# Editing a minibinder against a DUF86 protein

The target was a DUF86 domain-containing protein from Gallionella sp.

Target sequence: MNTKERLELSLRHCERIRHELLFSYGWISQEMIDEQWVENLDADELKKERVSAFCARFGKFQDYLSDKVLRLWLEAVGERVGTALENYSVAERAGILGIPSEQMIEVRTIRNRLTHEYIENAKSIPADVNAVIRMTPVLLTTLDKLVNHYATVVRNSSCHIHGAHCTGVGMPHGVL

Starting binder: ESVELERSLERDGIIAKLRAISKRGKLIIQYDEDYYVFNMEDLGAENGLKNVDIEEVFKKVPPEQHDMIRELFSQ

In silico complex, binder last:
């Protein structure tokens, strides 16, 4: 399977992961999360399961987007695959990241704290969960921007096959 | 962005690659695939890494990584 086919397959899989995240996000985005909410969580098994599912789905989406989709996108556009920070920096310059690359790295470290439990600070958990909630739309939009950028690259490649008819004056979405 | 420090360090048979990266007022510490992000001004690092508040760094870092990160910033 070539890089284009691998990228397209990864985009379809990422869409399934996005759907799962959107379900959990729809619930948790309505919650007012503070220290009391977190303290009450231990007594509410349903909420505990829902928060855990949201954090896991966010992490799964972020990891798949960053470690699978973005790497294949870099290969498809002829860029080097490097460290996570380097890859995000390329995505930022291409206009598909939507935030500075170091902020995307920071979100990743916050997610790691929530999933690995190696920082035992109950007062920081509400801030971390809220940060992940705030960043969910940014990650979802990044996928959209990557898809749109790839569609532009494919259209331009097809245009060079047709010669001068593809001058770059047309609309990116093929406005009819 | 600038890679300010880069070292491969070994302790107790464990090898790790460490970097300190400055970008847009942030200090990013990389320990293998793990990243820790700080505002340089919060660490006293705006004018160089000699004055980094290592204890503020350690608040975000698992204890098992502290020794090598301390070594990264030592001269």
């Amino acid at each position: 399977m070539n890089t284009k086919e691998r990228l397209e397959l990864s985009l379809r899989h990422c869409e399934r992961i996005r759907h799962e995240l959107l379900f959990s996000y729809g619930w948790i985005s309505q919650e007012m999360i503070d220290e009391q909410w977190v303290e009450n969580l231990d007594a509410d098994e349903l909420k505990k399961e829902r928060v855990s599912a949201f954090c896991a789905r966010f992490g799964k989406f972020q990891d798949y987007l960053s470690d699978k989709v973005l790497r294949l996108w870099l290969e498809a556009v002829g860029e080097r695959v490097g460290t996570a920070l380097e890859n995000y920096s390329v995505a930022e310059r291409a206009g598909i990241l939507g935030i500075p690359s170091e902020q995307m790295i920071e979100v990743r470290t916050i997610r790691n704290r929530l999933t690995h439990e190696y920082i035992e600070n109950a007062k920081s958990i509400p801030a971390d969960v809220n940060a992940v909630i705030r960043m969910t739309p940014v990650l979802l939009t990044t996928l959209d921007k990557l898809v749109n950028h790839y569609a532009t690259v494919v259209r331009n490649s097809s245009c060079h096959i047709h010669g001068a008819h593809c001058t770059g004056v047309g609309m990116p979405h093929g406005v009819l | 962005e600038s890679v300010e420090l880069e070292r491969s360090l070994e302790r107790d048979g464990i090898i790790a690659k460490l970097r300190a990266i400055s970008k847009r007022g942030k200090l990013i510490i990389q320990y293998d695939e793990d990243y820790y992000v700080f505002n340089m001004e919060d660490l006293g690092a705006e004018n160089g890494l000699k004055n980094v508040d290592i204890e503020e760094v350690f608040k975000k870092v698992p204890p098992e990584q502290h020794d090598m990160i301390r070594e990264l910033f030592s001269q």

Nothing here was measured: the structures and the effects on binding all came from a model.

## Trial 1: E1Q+E33D+Y35L+P62L

We begin with E1Q+E33D+Y35L+P62L, a large predicted loss. The model could no longer place the binder reliably. Its Y35 had rested against target A84, L85 and I105, and leucine may have covered that hydrophobic patch poorly, although the other replacements could also have contributed.

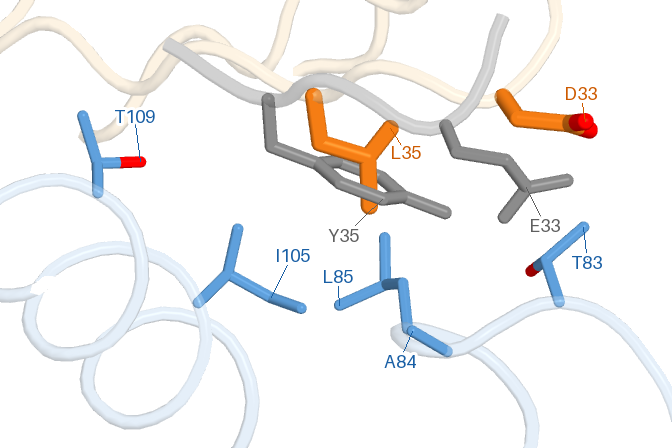
Binder Y35L and E33D near target A84, L85 and I105, with old side chains gray, new ones orange and target residues blue. Throughout, dashed lines are the polar contacts of just the one model drawn; the text counts only contacts that most of the models share.

## Trial 2: R24L+E33A+Y35F+E56K

With R24L+E33A+Y35F+E56K, computed binding fell sharply, and no dependable arrangement emerged. Binder R24, in a loop, had formed salt bridges with target E92 and E102. Leucine cannot make those, but Y35 lost its hydroxyl at the same time, so the cause stayed open.

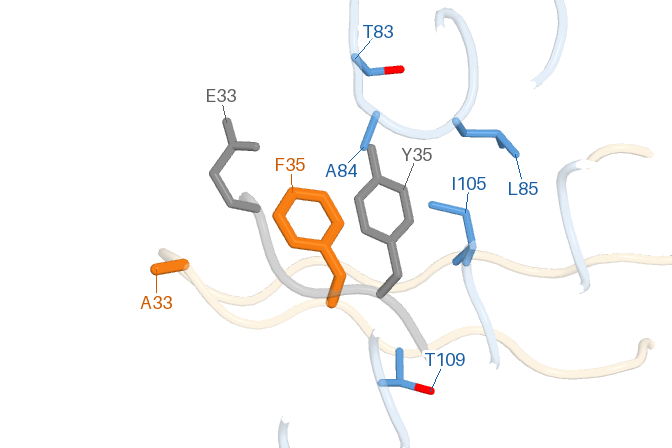
Y35F and E33A, overlaid on the earlier pose, near target A84, L85 and I105.

## Trial 3: V3L

V3L left computed binding about level. Neither side chain at this binder loop position kept hold of the target, and the starting sequence remained the best design so far.

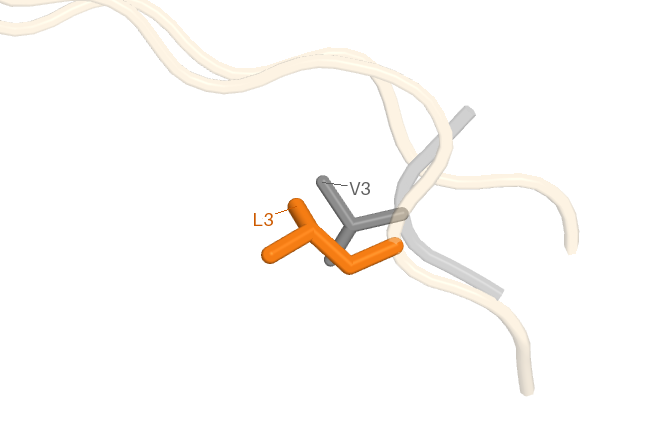
V3L, with no target residue close enough to draw.

## Trial 4: R24S

R24S was predicted to destabilize the complex severely, and the binder's placement became uncertain. Notice that this replacement came alone. Serine is short and neutral, so we can infer that arginine's long, positive reach to target E92 and E102 anchored the binder.

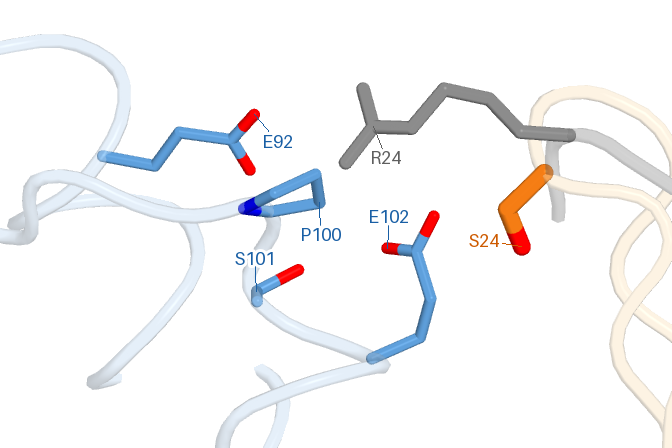
R24S, overlaid on the earlier pose, near target E92 and E102.

## Trial 5: M68Q

M68Q made little predicted difference and was set aside. This position in the binder's second helix had no lasting target contact before or after.

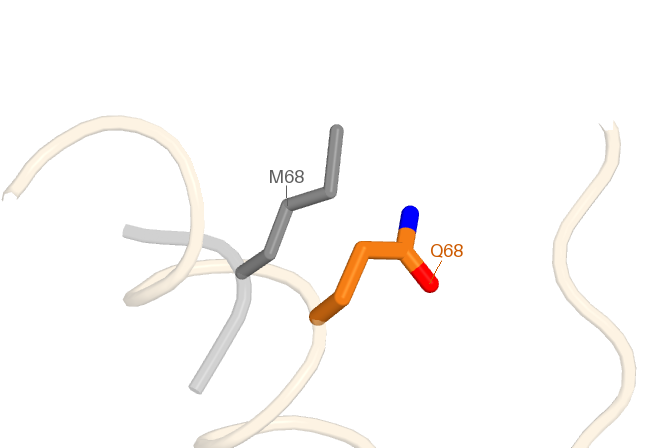
M68Q, with no target residue in drawing range.

## Trial 6: E1K+I21K+E33A+Y35F

E1K+I21K+E33A+Y35F made the design far less likely to bind, by the model, which found no convincing fit. Binder I21 had leaned on target L85, and E1 had hydrogen-bonded to target S89. A lysine beside the greasy L85 may have been costly, but that replacement was not isolated.

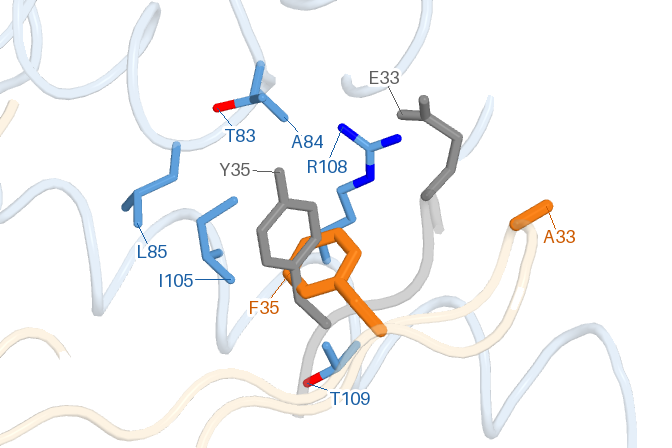
Y35F and E33A, overlaid on the earlier pose, near target L85, I105 and R108.

## Trial 7: K23D+R24N+D42G+R70K

Under K23D+R24N+D42G+R70K, the modelled interaction got much weaker and its geometry unclear. Binder K23 had hydrogen-bonded to target S89 and S101, next to R24's salt bridges. Turning this positive pair into an acid and a neutral amide plausibly suited the target's glutamates badly.

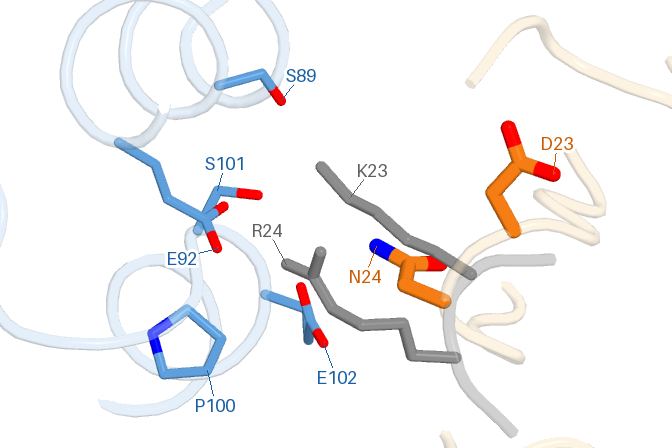
K23D and R24N, overlaid on the earlier pose, near target S89, E92, S101 and E102.

## Trial 8: E1S

E1S hardly moved computed binding and was not kept. The hydrogen bond from the binder's first residue to target S89 disappeared, suggesting that it had contributed little.

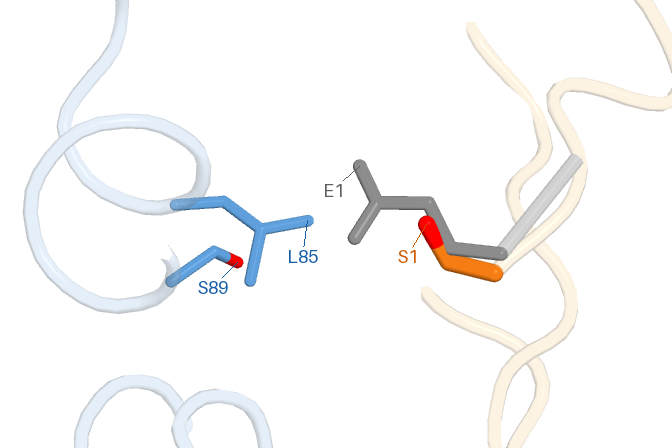
E1S near target L85 and S89.

## Trial 9: I21S+K23I+I28L+K60M

I21S+K23I+I28L+K60M brought a large predicted loss. Binder positions 21 and 35 both let go of target L85. Position 23 lost its hydrogen bonds, and L28 kept target L85 but not E102. New contacts, from binder M60 to target R113 and binder E1 to target L85, evidently did not compensate, and E1 now sat near the like charge of target E86. The starting sequence was still the best design so far.

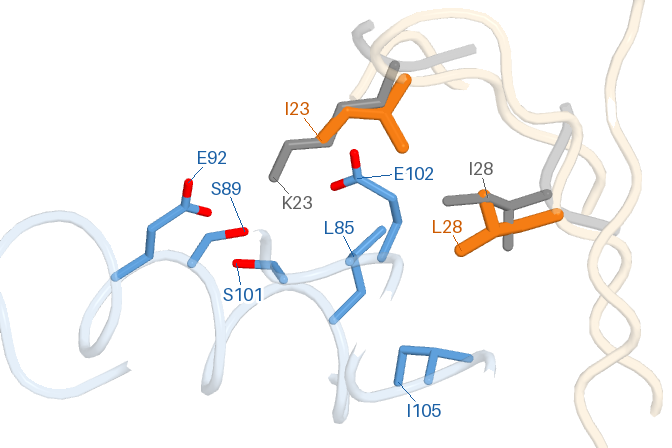
K23I and I28L near target L85, S89, S101 and E102.

## Trial 10: V52A

After V52A, the modelled interaction was much the same, and the replacement was dropped. Neither residue in this binder loop engaged the target consistently.

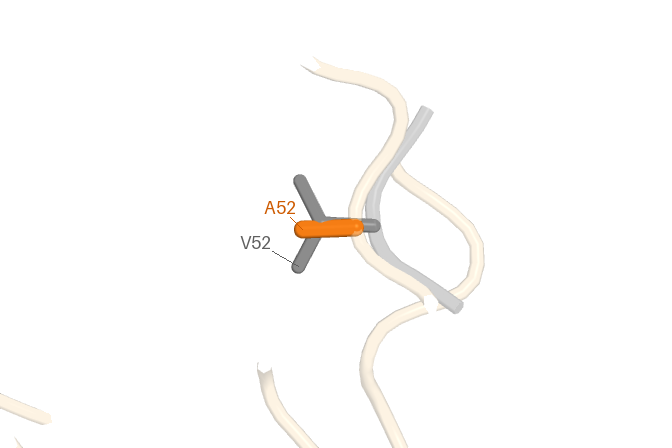
V52A, with no target residue near enough to show.

## Trial 11: R19Y

R19Y was predicted to stabilize the complex and gave the new best design so far. On the binder's second strand, arginine had only grazed target T83. Tyrosine hydrogen-bonded to target T83 and E86 and lay against L85 and E86. A ring tipped with a hydroxyl seems well suited to a leucine flanked by polar neighbours.

Other contacts shifted too. Binder V3 now met target L85 and S89, and binder K17 met target T83, while binder I21 left L85 and K23 lost its hydrogen bonds.

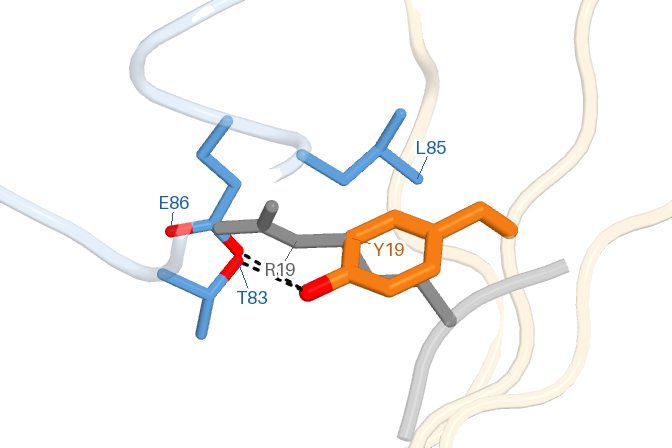
R19Y near target T83, L85 and E86, with the old binder overlaid on the new pose.

## Trial 12: E1S+V3L+K23E+P63E

Added to R19Y, E1S+V3L+K23E+P63E gave a predicted gain, and the whole set was carried forward. Binder S1 hydrogen-bonded to target E92, which E1 had merely brushed. The larger L3 kept valine's contacts with target L85 and S89 and added E86. Binder positions 23 and 63 had no persistent contacts either way.

Remember that E1S and V3L each did little earlier. Perhaps the shift that came with Y19 made them useful, but no single replacement can take the credit.

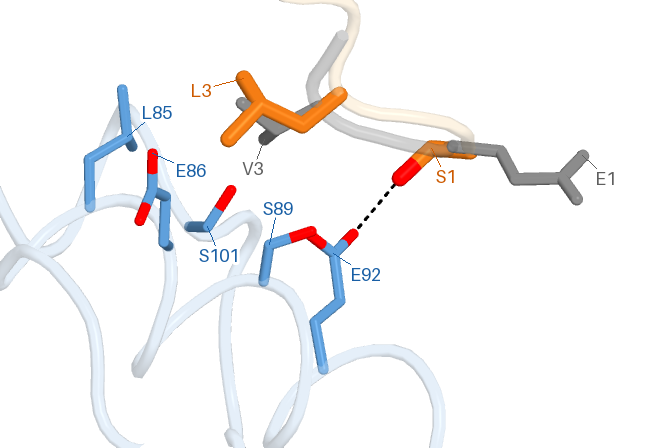
V3L and E1S near target L85, E86, S89 and E92.

## Trial 13: V52A

On this new background, V52A left computed binding essentially unchanged and was not retained. The position still had no stable target contact. A salt bridge appeared between binder E33 and target R108, without evident benefit.

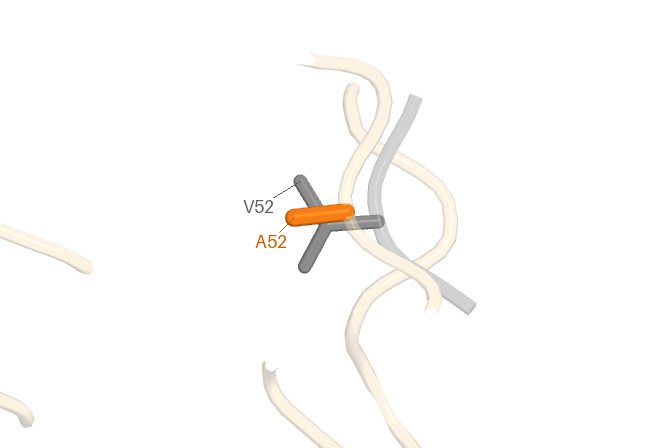
V52A, with no target residue close enough to appear.

## Trial 14: Y19K+I21L+K26N+Q30I

Computed binding went down steeply with Y19K+I21L+K26N+Q30I, and the model could not settle on a complex. Losing the binder's Y19, with its hold on target T83, L85 and E86, is a likely reason. However, binder I21 and K26 had both rested on target E102 and may also have mattered.

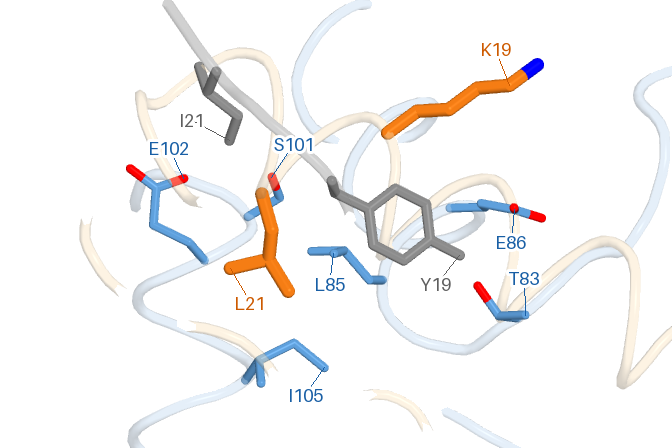
I21L and Y19K, overlaid on the earlier pose, near target T83, L85, E86 and E102.

## Trial 15: Y19N+R24K+K26N+Y35I

Y19N+R24K+K26N+Y35I was predicted to destabilize the complex greatly, leaving no trustworthy placement. Lysine preserved the charge at binder position 24, but both tyrosines around target L85 were gone. Lost ring surface, the loss of arginine's shape, or both could explain the result.

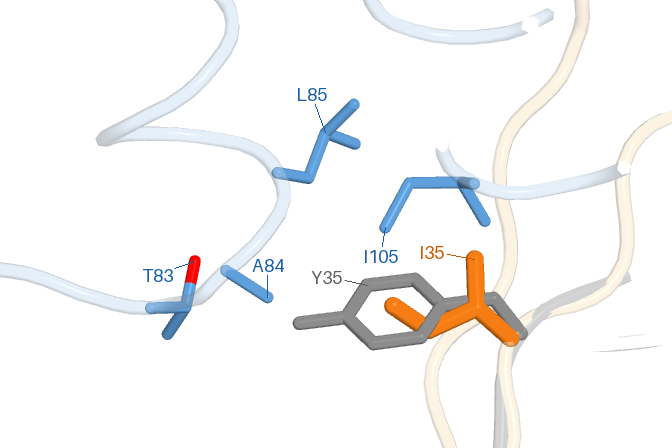
Y35I, overlaid on the earlier pose, near target A84, L85 and I105.

## Trial 16: L3N+R24F+Q30N+V37K

By the model, L3N+R24F+Q30N+V37K was much less likely to bind, and its position on the target was unresolved. Phenylalanine could not reproduce binder R24's salt bridges, and polar asparagine probably suited target L85 less than leucine had. Binder V37 had touched target E102 and E106, but lysine's effect there could not be separated.

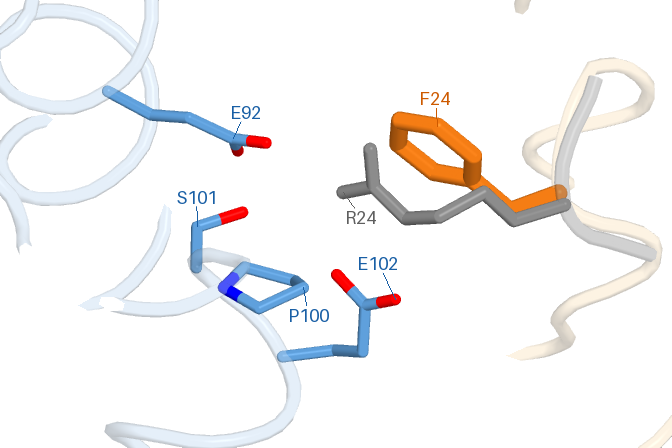
R24F, overlaid on the earlier pose, near target E92, P100 and E102.

## Trial 17: L3W+I21R+Q30Y+Y35S

L3W+I21R+Q30Y+Y35S weakened the modelled interaction markedly, even though new contacts formed. Binder W3 and Y30 lay against target L85, and binder R21 made salt bridges with target E92 and E102. Binder S35 hydrogen-bonded to target T109, giving up tyrosine's hydrophobic patch. Meanwhile, binder S1 and R24 lost target E92, and binder K17 lost its salt bridge to target E86. The new contacts were apparently worth less than the old.

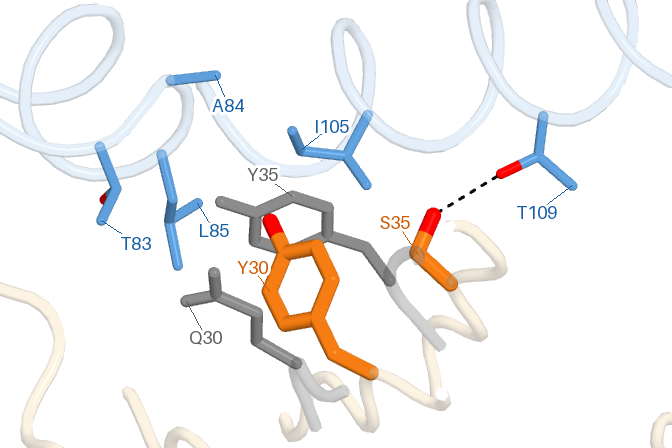
Y35S and Q30Y near target A84, L85, I105 and T109.

## What the predictions favor

The overall best design came from trial 12. It carried E1S+V3L+R19Y+K23E+P63E, with a confidently modelled interface and a large predicted gain over the start.

Final binder: SSLELERSLERDGIIAKLYAISERGKLIIQYDEDYYVFNMEDLGAENGLKNVDIEEVFKKVPEEQHDMIRELFSQ

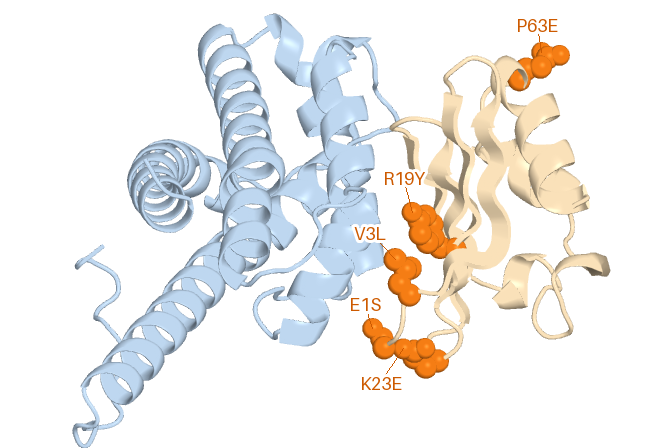
The final complex, with the target pale blue, the binder pale orange and side chains that differ from the start as orange spheres.

So what does this target want? The predictions favored surrounding its helical L85 with the binder's hydrophobic and aromatic side chains: L3, Y19, I28 and Y35. Tyrosine at 19 had the clearest support, combining ring contact with hydrogen bonds to target T83 and E86. Y35 also covered target A84 and I105, and every variant replacing it fared badly, though it was never changed alone.

Around that patch, the predictions favored partners for the target's glutamates. Above all, that meant binder R24 for E92 and E102, with binder K17 for E86 and S1 for E92 in less certain roles. Binder I21, K26 and V37 added contact around target E102.

By the model, the things to avoid were removing the arginine at 24, trading the interface tyrosines for nonaromatic residues, and adding contacts at the expense of established ones. Single replacements outside the interface, at binder positions 52 and 68, offered no predicted benefit.